# Antibody Fv changes at the interface with GlpE

The target was the thiosulfate sulfurtransferase GlpE from Proteus mirabilis.

Target sequence: MDSFQFLSVEQAYQFWVSQSAILVDVRDPQSYRLGHATGAFHLTNDTLNQFLQDADFDVPVMVMCYHGHSSQGAAQYLVNMGFETVYSINGGFEAWLREFPQAITSLQ

Starting Fv, numbered sequentially along each chain: VH: QVQLVQSGAEVKKPGASVKVSCKASGYDLTMGNLHWVRQAPGQGLEWMGRIAVKLGKKKYAPRLQDRVTMTRDTSTSTVYMELSSLRSEDTAVYYCARLRTRTKTAYYWGQGTTVTVSS VL: DVVMTQSPLSLPVTLGQPASISCKSSQSLLHNKGNTYLNWFQQRPGQSPRRLIYEASNRASGVPDRFSGSGSGTDFTLKISRVEAEDVGVYYCMQTLQFPITFGQGTRLEIK

The two are predicted to dock like this:
Amino acid sequence: MDSFQFLSVEQAYQFWVSQSAILVDVRDPQSYRLGHATGAFHLTNDTLNQFLQDADFDVPVMVMCYHGHSSQGAAQYLVNMGFETVYSINGGFEAWLREFPQAITSLQ
Amino acid sequence: QVQLVQSGAEVKKPGASVKVSCKASGYDLTMGNLHWVRQAPGQGLEWMGRIAVKLGKKKYAPRLQDRVTMTRDTSTSTVYMELSSLRSEDTAVYYCARLRTRTKTAYYWGQGTTVTVSS
Amino acid sequence: DVVMTQSPLSLPVTLGQPASISCKSSQSLLHNKGNTYLNWFQQRPGQSPRRLIYEASNRASGVPDRFSGSGSGTDFTLKISRVEAEDVGVYYCMQTLQFPITFGQGTRLEIK
């Protein structure tokens, strides 16, 4: 069976800088609104169908959650839908905030 | 065991259409993509397109996009490739395949379907 | 489109001797941070293609260790350390970095 791959937060940042992958955030709405990686698409049950319709399945997708655990299930789901390359980001948003605070968008 | 079994050989006249089937067994067809690749006699391989089977989302090679249609019937675990306005240059063996490049086991190819286009 | 160029197109080899096949791409196949979207396939006479190498250098499951892949960027090599009779067939490189997926012209390996 095809599977997602793991990605360090540093590797995810390099993809983000070069704009060579889609970054999706699967955290709950309150957490996303309080702060998220800049440009991350908020992937929820309400946005999933539109994401699947609009996305180019040949562009890599990086999946971010809080700590890098629940993103693995979402990553596998996207692989199963036909996305060619999907990563789960180790350490999740917690690691991104710690390492790259300049790449965060928040309500404040 | 994973198998991709294709429909039998076809002989067609120029201008006709052909529809080749590819039936999957041993895995859930709706998981991932299925690709079509053809090989003219004595020639190399040419990628024709792929279908993300669950959603039916397709991408075709630009050279063929006006003539190729890929569809699926998940109830019979089958995908189809239809090529219209056939020409003699379309004479080839047509393969369906799972081409997941990032895994150790991406070598599930159908047995091939010979399509001969002759006047 | 990414053009894949193989050499040689015909490769006669004596049993037990090494063989080497080159594949060059018209643009880099390296995706950010080390993923290389280059595969090698073998097509034995009368059979469907079978994958030998993925990501330029990794052997697919069930592929003998006499097959190895190397290279990066635009220049890639498939090597067979000791050619056996069962290795007769046509070898293709394939890129999947961008659509359309494209193949090299093929290298026909034959036993002298």

All structures were predicted, and each outcome came from comparing computed interfaces rather than from measurement.

## Heavy-chain M31E and G32S

Heavy-chain M31E with G32S was a losing pair for predicted binding. In CDR-H1, M31 had rested against target N80, and G32 had formed a backbone-to-backbone hydrogen bond with the same residue. E31 only grazed the target, and S32 made no lasting contact. Heavy-chain R98 also lost its salt bridge to target D2, although heavy-chain R50 gained one to target E84.

Glycine may permit a close backbone approach that a side chain hinders, but this mutant did not separate the two changes. The starting design remained the running best.

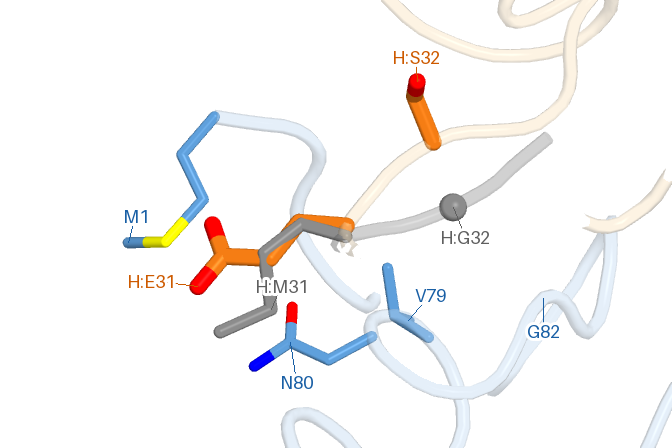
Heavy-chain M31E and G32S are shown near target M1, V79, N80 and G82, with old side chains in gray, new ones in orange and target residues in blue. The close-ups each come from a single predicted structure, whose polar contacts are dashed; the description keeps to bonds found in a majority of the models.

## Heavy-chain T30K and A52I

With heavy-chain T30K and A52I, predicted affinity diminished versus the running best. Position 30 in CDR-H1 stayed at the fringe of target N80, and I52 in CDR-H2 lay against target F57 as alanine had. The losses were nearby: heavy-chain G32 and N33 gave up their hydrogen bonds to the backbone of target N80 and G82. The larger, branched isoleucine may have held CDR-H1 away from that stretch. Neither change was kept.

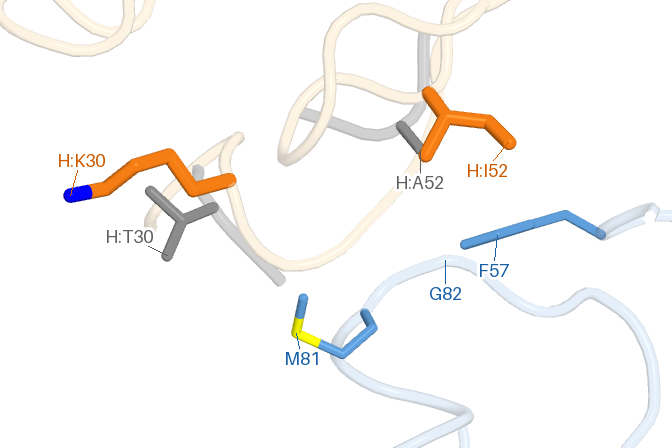
Heavy-chain A52I and T30K are shown with target F57, M81 and G82.

## Heavy-chain N33Y and R100D

Owing to heavy-chain N33Y and R100D, the modelled complex weakened greatly. N33 in CDR-H1 had hydrogen-bonded to the backbone of target G82. R100 in CDR-H3 had formed a salt bridge with target D2 and hydrogen bonds to the backbone of target F83 and E84.

The mutant could not be placed reliably, so its contacts were unknown. An aspartate facing acidic residues and a bulky ring against the target backbone were both plausible causes. The pair was discarded.

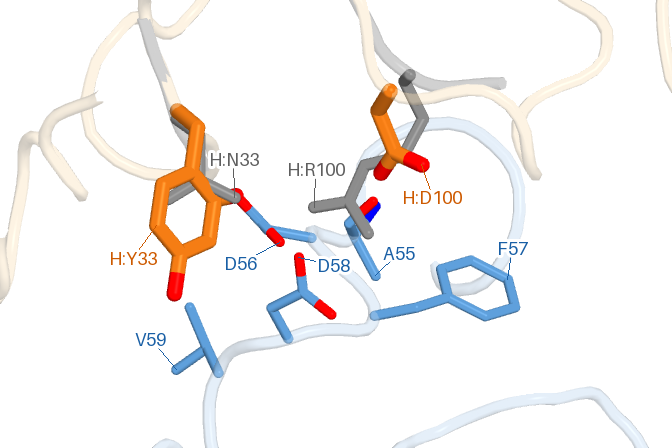
Heavy-chain R100D and N33Y are shown with target A55, D56, F57, D58 and V59, with the old binder laid onto the new pose.

## Heavy-chain T30N and L55W

The next mutant carried heavy-chain T30N and L55W, and predicted binding was essentially unchanged. Position 30 again only brushed target N80. In CDR-H2, L55 had packed against target L52 and F57. Tryptophan kept those contacts, extended to target N49, Q53 and M81, and hydrogen-bonded to the backbone of target L52. However, heavy-chain R98 and R100 lost their salt bridges to target D2, which may have offset the broader packing. The starting design was retained.

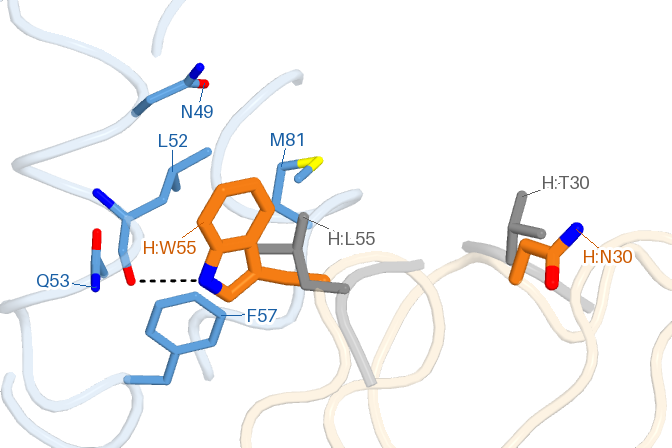
Heavy-chain L55W and T30N are shown with target N49, L52, Q53, F57 and M81.

## Heavy-chain N33Q and light-chain H31M

Heavy-chain N33Q with light-chain H31M was a narrow winner for predicted binding. The longer glutamine preserved asparagine's packing and hydrogen bond at target G82. In CDR-L1, histidine had touched target F15 and P60, whereas methionine lay against F15 alone. A flexible, nonpolar side chain may suit that aromatic ring, but no new contact explained the gain. This mutant became the running best.

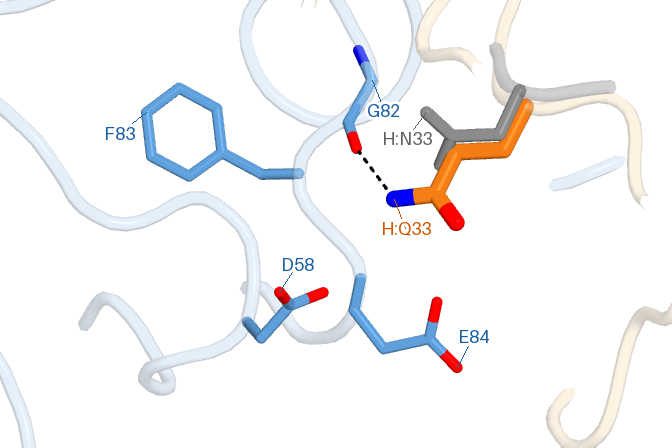
Heavy-chain N33Q is shown with target D58, G82, F83 and E84.

## Heavy-chain R102N and light-chain N35K

With heavy-chain R102N and light-chain N35K, computed affinity fell below that of the running best. R102 in CDR-H3 had packed against target Q5 and bonded to the backbone of target E84, while the shorter asparagine only hydrogen-bonded to Q5. Light-chain position 35, in CDR-L1, skimmed target Q5 and Y87 before and after.

Elsewhere, heavy-chain L55 lost contact with target M81, but heavy-chain R100 and T101 gained hydrogen bonds. These mixed shifts did not clearly explain the decline, and both changes were dropped.

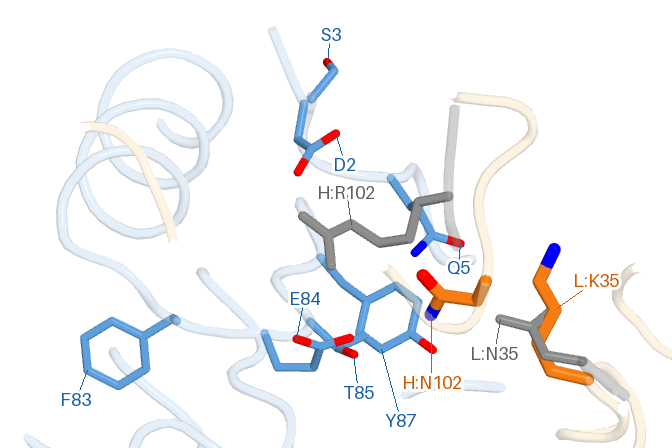
Heavy-chain R102N and light-chain N35K are shown with target residues including D2, Q5, E84 and Y87.

## Heavy-chain Q33N and L55A

Heavy-chain Q33N and L55A weakened the predicted complex. The restored asparagine held target G82 just as glutamine had. L55 had covered target L52, F57 and M81, but alanine reached only F57, and heavy-chain K59 lost its salt bridge to target D56. Reduced coverage of the hydrophobic patch was a likely cause, although the reversion may have contributed. The running best kept heavy-chain Q33 and L55.

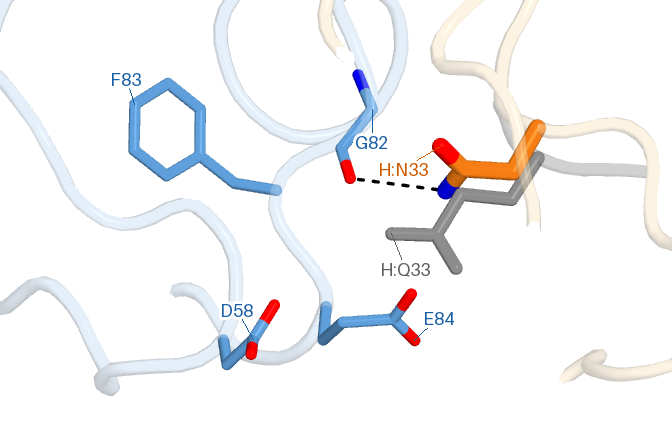
Heavy-chain Q33N is shown with target D58, G82, F83 and E84.

## Heavy-chain G32L and K54N

Heavy-chain G32L and K54N were introduced, and the outcome for predicted binding was a steep decline. G32 had supplied the backbone hydrogen bond to target N80, and K54 in CDR-H2 had leaned on target M81. No dependable arrangement emerged for the mutant. Leucine may have crowded the backbone contact, while asparagine lacks the long aliphatic stem that lysine can lay against methionine. Neither change was carried forward.

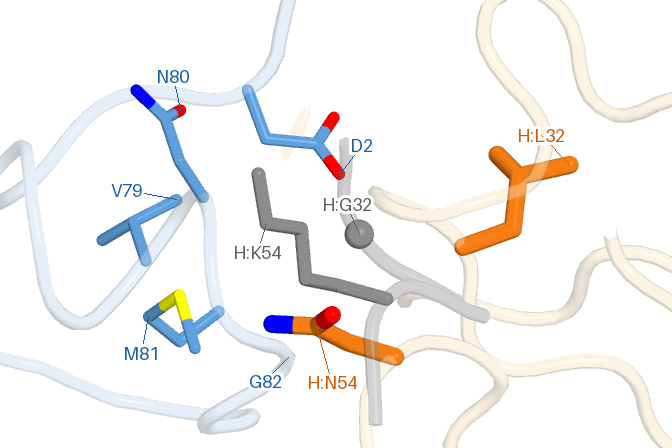
Heavy-chain G32L and K54N are shown with target D2, V79, N80, M81 and G82.

## Heavy-chain T105S and light-chain K33D

Heavy-chain T105S with light-chain K33D was a winner for modelled binding. In CDR-H3, T105 had scarcely reached target M1, and serine had no persistent contact. In CDR-L1, K33 had hydrogen-bonded to target Q5 and packed against target L7 and Y87. Aspartate stayed against Y87, hydrogen-bonded to it, and made a backbone hydrogen bond with target Q11.

A carboxylate is a good acceptor for a tyrosine hydroxyl, which may explain the gain, though neither change was tested alone. Both entered the running best.

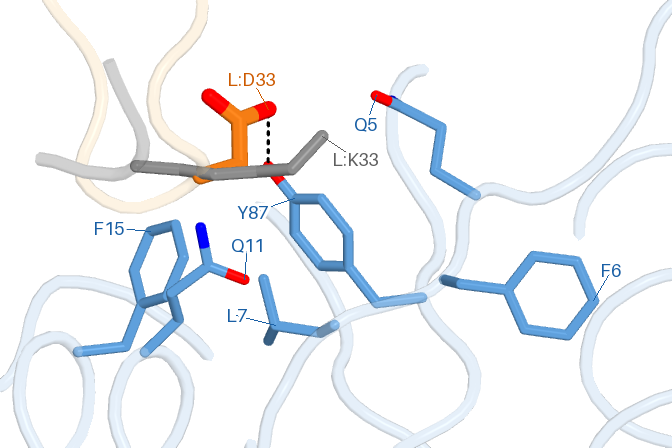
Light-chain K33D is shown with target Q5, F6, L7, Q11, F15 and Y87.

## Heavy-chain G32D and R98Y

With heavy-chain G32D and R98Y, predicted affinity dropped far below that of the running best. G32 had bonded to the backbone of target N80, and R98 in CDR-H3 had paired with target D2. The mutant's position on the target was too uncertain to assign contacts. Tyrosine could not replace the salt bridge, and aspartate presumably added bulk and charge where the backbones met. The running best stood.

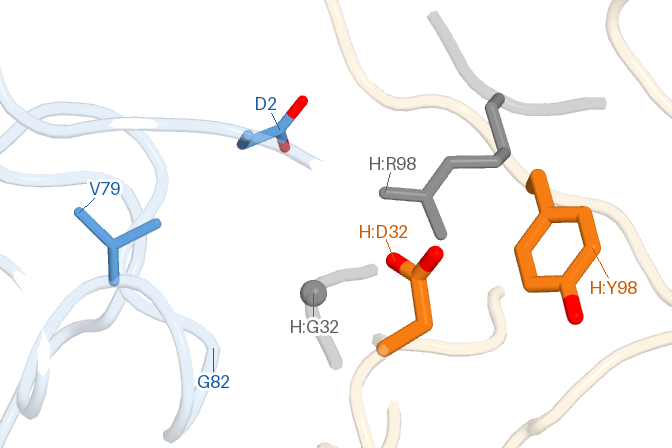
Heavy-chain G32D and R98Y are shown with target D2, V79 and G82.

## Heavy-chain Q33S and light-chain N32M

Owing to heavy-chain Q33S and light-chain N32M, the computed complex strengthened slightly. Serine exchanged glutamine's contacts with target G82 for a hydrogen bond to target E84, and heavy-chain R50 gained a salt bridge to that glutamate. In CDR-L1, methionine gave up asparagine's hydrogen bond to target S18 but still lay against target Q14 and F15. Better pairing with E84 or a more nonpolar neighbor for F15 could have helped. Both changes were carried forward.

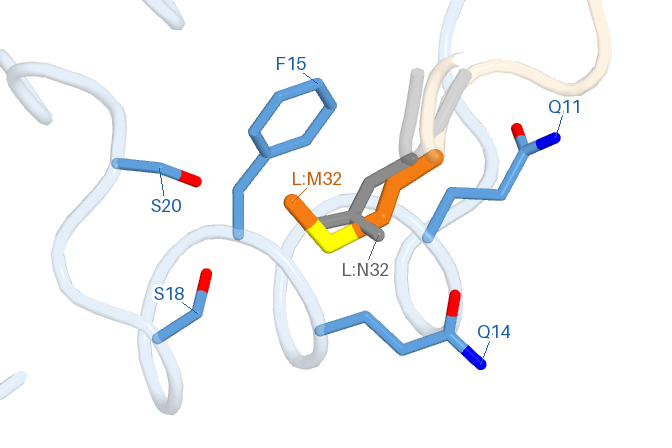
Light-chain N32M is shown with target Q11, Q14, F15, S18 and S20.

## Heavy-chain R50A and K57W

Heavy-chain R50A and K57W were made in CDR-H2, and predicted binding declined sharply. R50 had formed salt bridges with target D58 and E84. K57 had rested on target F57 while donating hydrogen bonds to the backbone of target L52, Q53 and A55.

The prediction gave no trustworthy placement. The changes removed positive charge beside an acidic loop, and tryptophan cannot engage several carbonyls as a lysine ammonium group can, so either could have been responsible. Both were rejected.

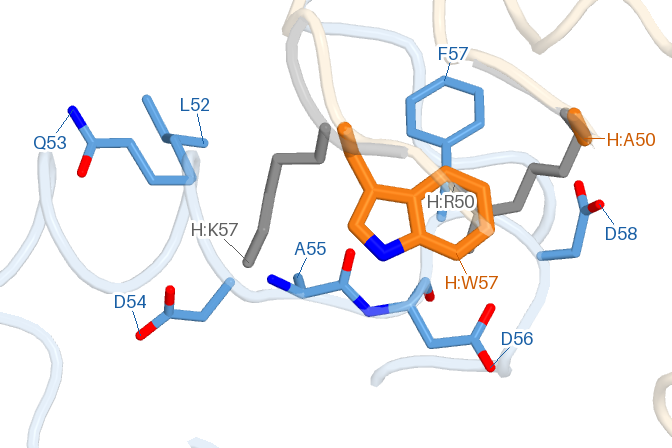
Heavy-chain K57W and R50A are shown with target residues L52 through D58, with the old binder laid onto the new pose.

## Heavy-chain A52V and T101R

Heavy-chain A52V with T101R was about neutral for predicted binding. Valine kept alanine's contact with target F57. In CDR-H3, T101 had only grazed target E84 and T85, whereas arginine hydrogen-bonded to both and to the backbone of target D58.

Losses elsewhere may have cancelled these gains: heavy-chain G32, R50 and L55 lost their interactions with target N80, E84 and L52, respectively. The G32 bond had also disappeared in the mutant carrying heavy-chain A52I, suggesting limited room for branching at position 52. The pair was not adopted.

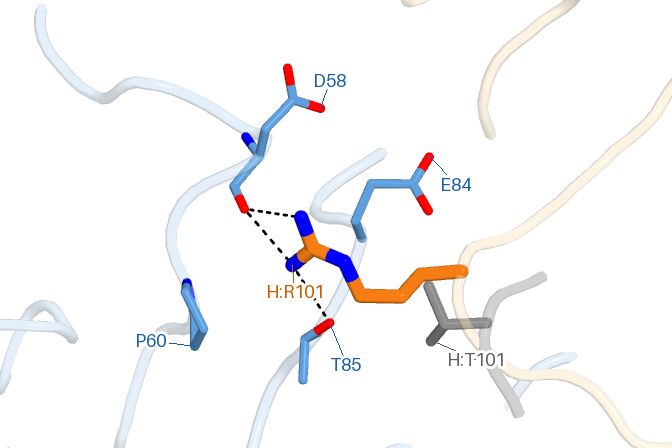
Heavy-chain T101R is shown with target D58, P60, E84 and T85.

## Heavy-chain M31E and S33N

With heavy-chain M31E and S33N, predicted affinity stayed near that of the running best. Glutamate packed against target N80 as methionine had. Asparagine kept the hydrogen bond to target E84 and recovered the contacts with target G82, while heavy-chain R50 lost its salt bridge to E84. Tolerance of M31E here pointed toward G32S as the liability in the first mutant, although the backgrounds differed. The running best was unchanged.

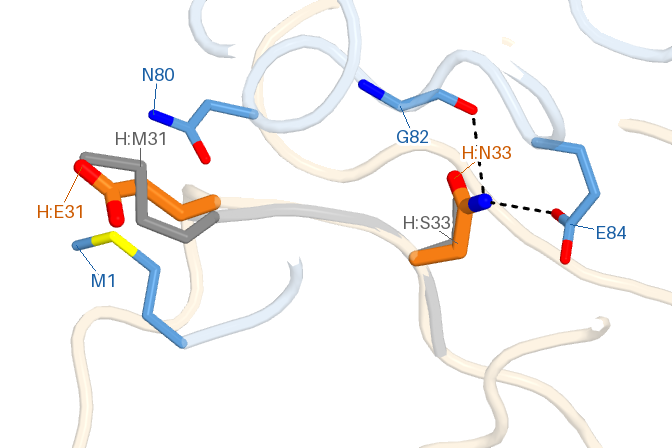
Heavy-chain S33N and M31E are shown with target M1, N80, G82 and E84.

## The final design and what GlpE favored

The overall best design carried heavy-chain N33S and T105S with light-chain H31M, N32M and K33D. Its predicted binding was far better than that of the starting Fv, and its interface was modelled with moderate confidence.

Final sequence: VH: QVQLVQSGAEVKKPGASVKVSCKASGYDLTMGSLHWVRQAPGQGLEWMGRIAVKLGKKKYAPRLQDRVTMTRDTSTSTVYMELSSLRSEDTAVYYCARLRTRTKSAYYWGQGTTVTVSS VL: DVVMTQSPLSLPVTLGQPASISCKSSQSLLMMDGNTYLNWFQQRPGQSPRRLIYEASNRASGVPDRFSGSGSGTDFTLKISRVEAEDVGVYYCMQTLQFPITFGQGTRLEIK

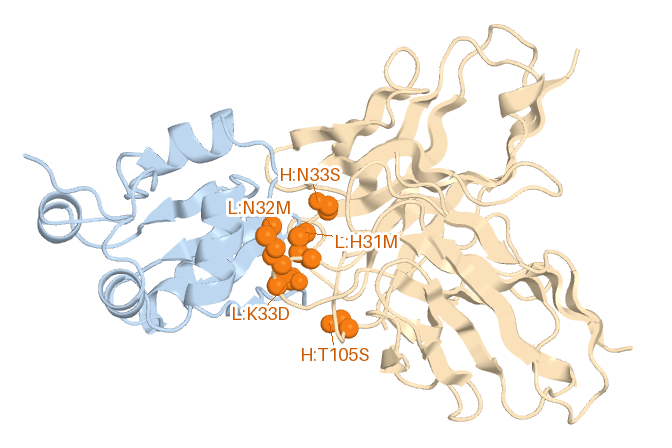
The final complex is shown with the target in pale blue, the binder in pale orange and side chains that differ from the start as orange spheres.

Because changes came in pairs, preferences at single positions remained inferences. The predictions favored basic heavy-chain residues facing the target's acidic groups: R50 at target D58 and E84, K59 at target D58, and R98 and R100 at target D2. Heavy-chain K57 complemented the backbone of target L52, Q53 and A55. The patch formed by target L52, F57 and M81 suited a large hydrophobic residue at heavy-chain 55, with tryptophan offering no evident advantage over leucine. Near target N80 to E84, glycine was favored at heavy-chain 32, and serine, asparagine or glutamine was accommodated at heavy-chain 33.

In the light chain, the predictions favored methionines at 31 and 32 against target F15, and aspartate at 33 beside target Y87. They argued against adding a side chain at heavy-chain 32, placing an aromatic ring at heavy-chain 33, truncating heavy-chain L55, or removing the basic residues of CDR-H2 and CDR-H3. Larger side chains that added contacts brought no predicted benefit when established contacts were lost elsewhere.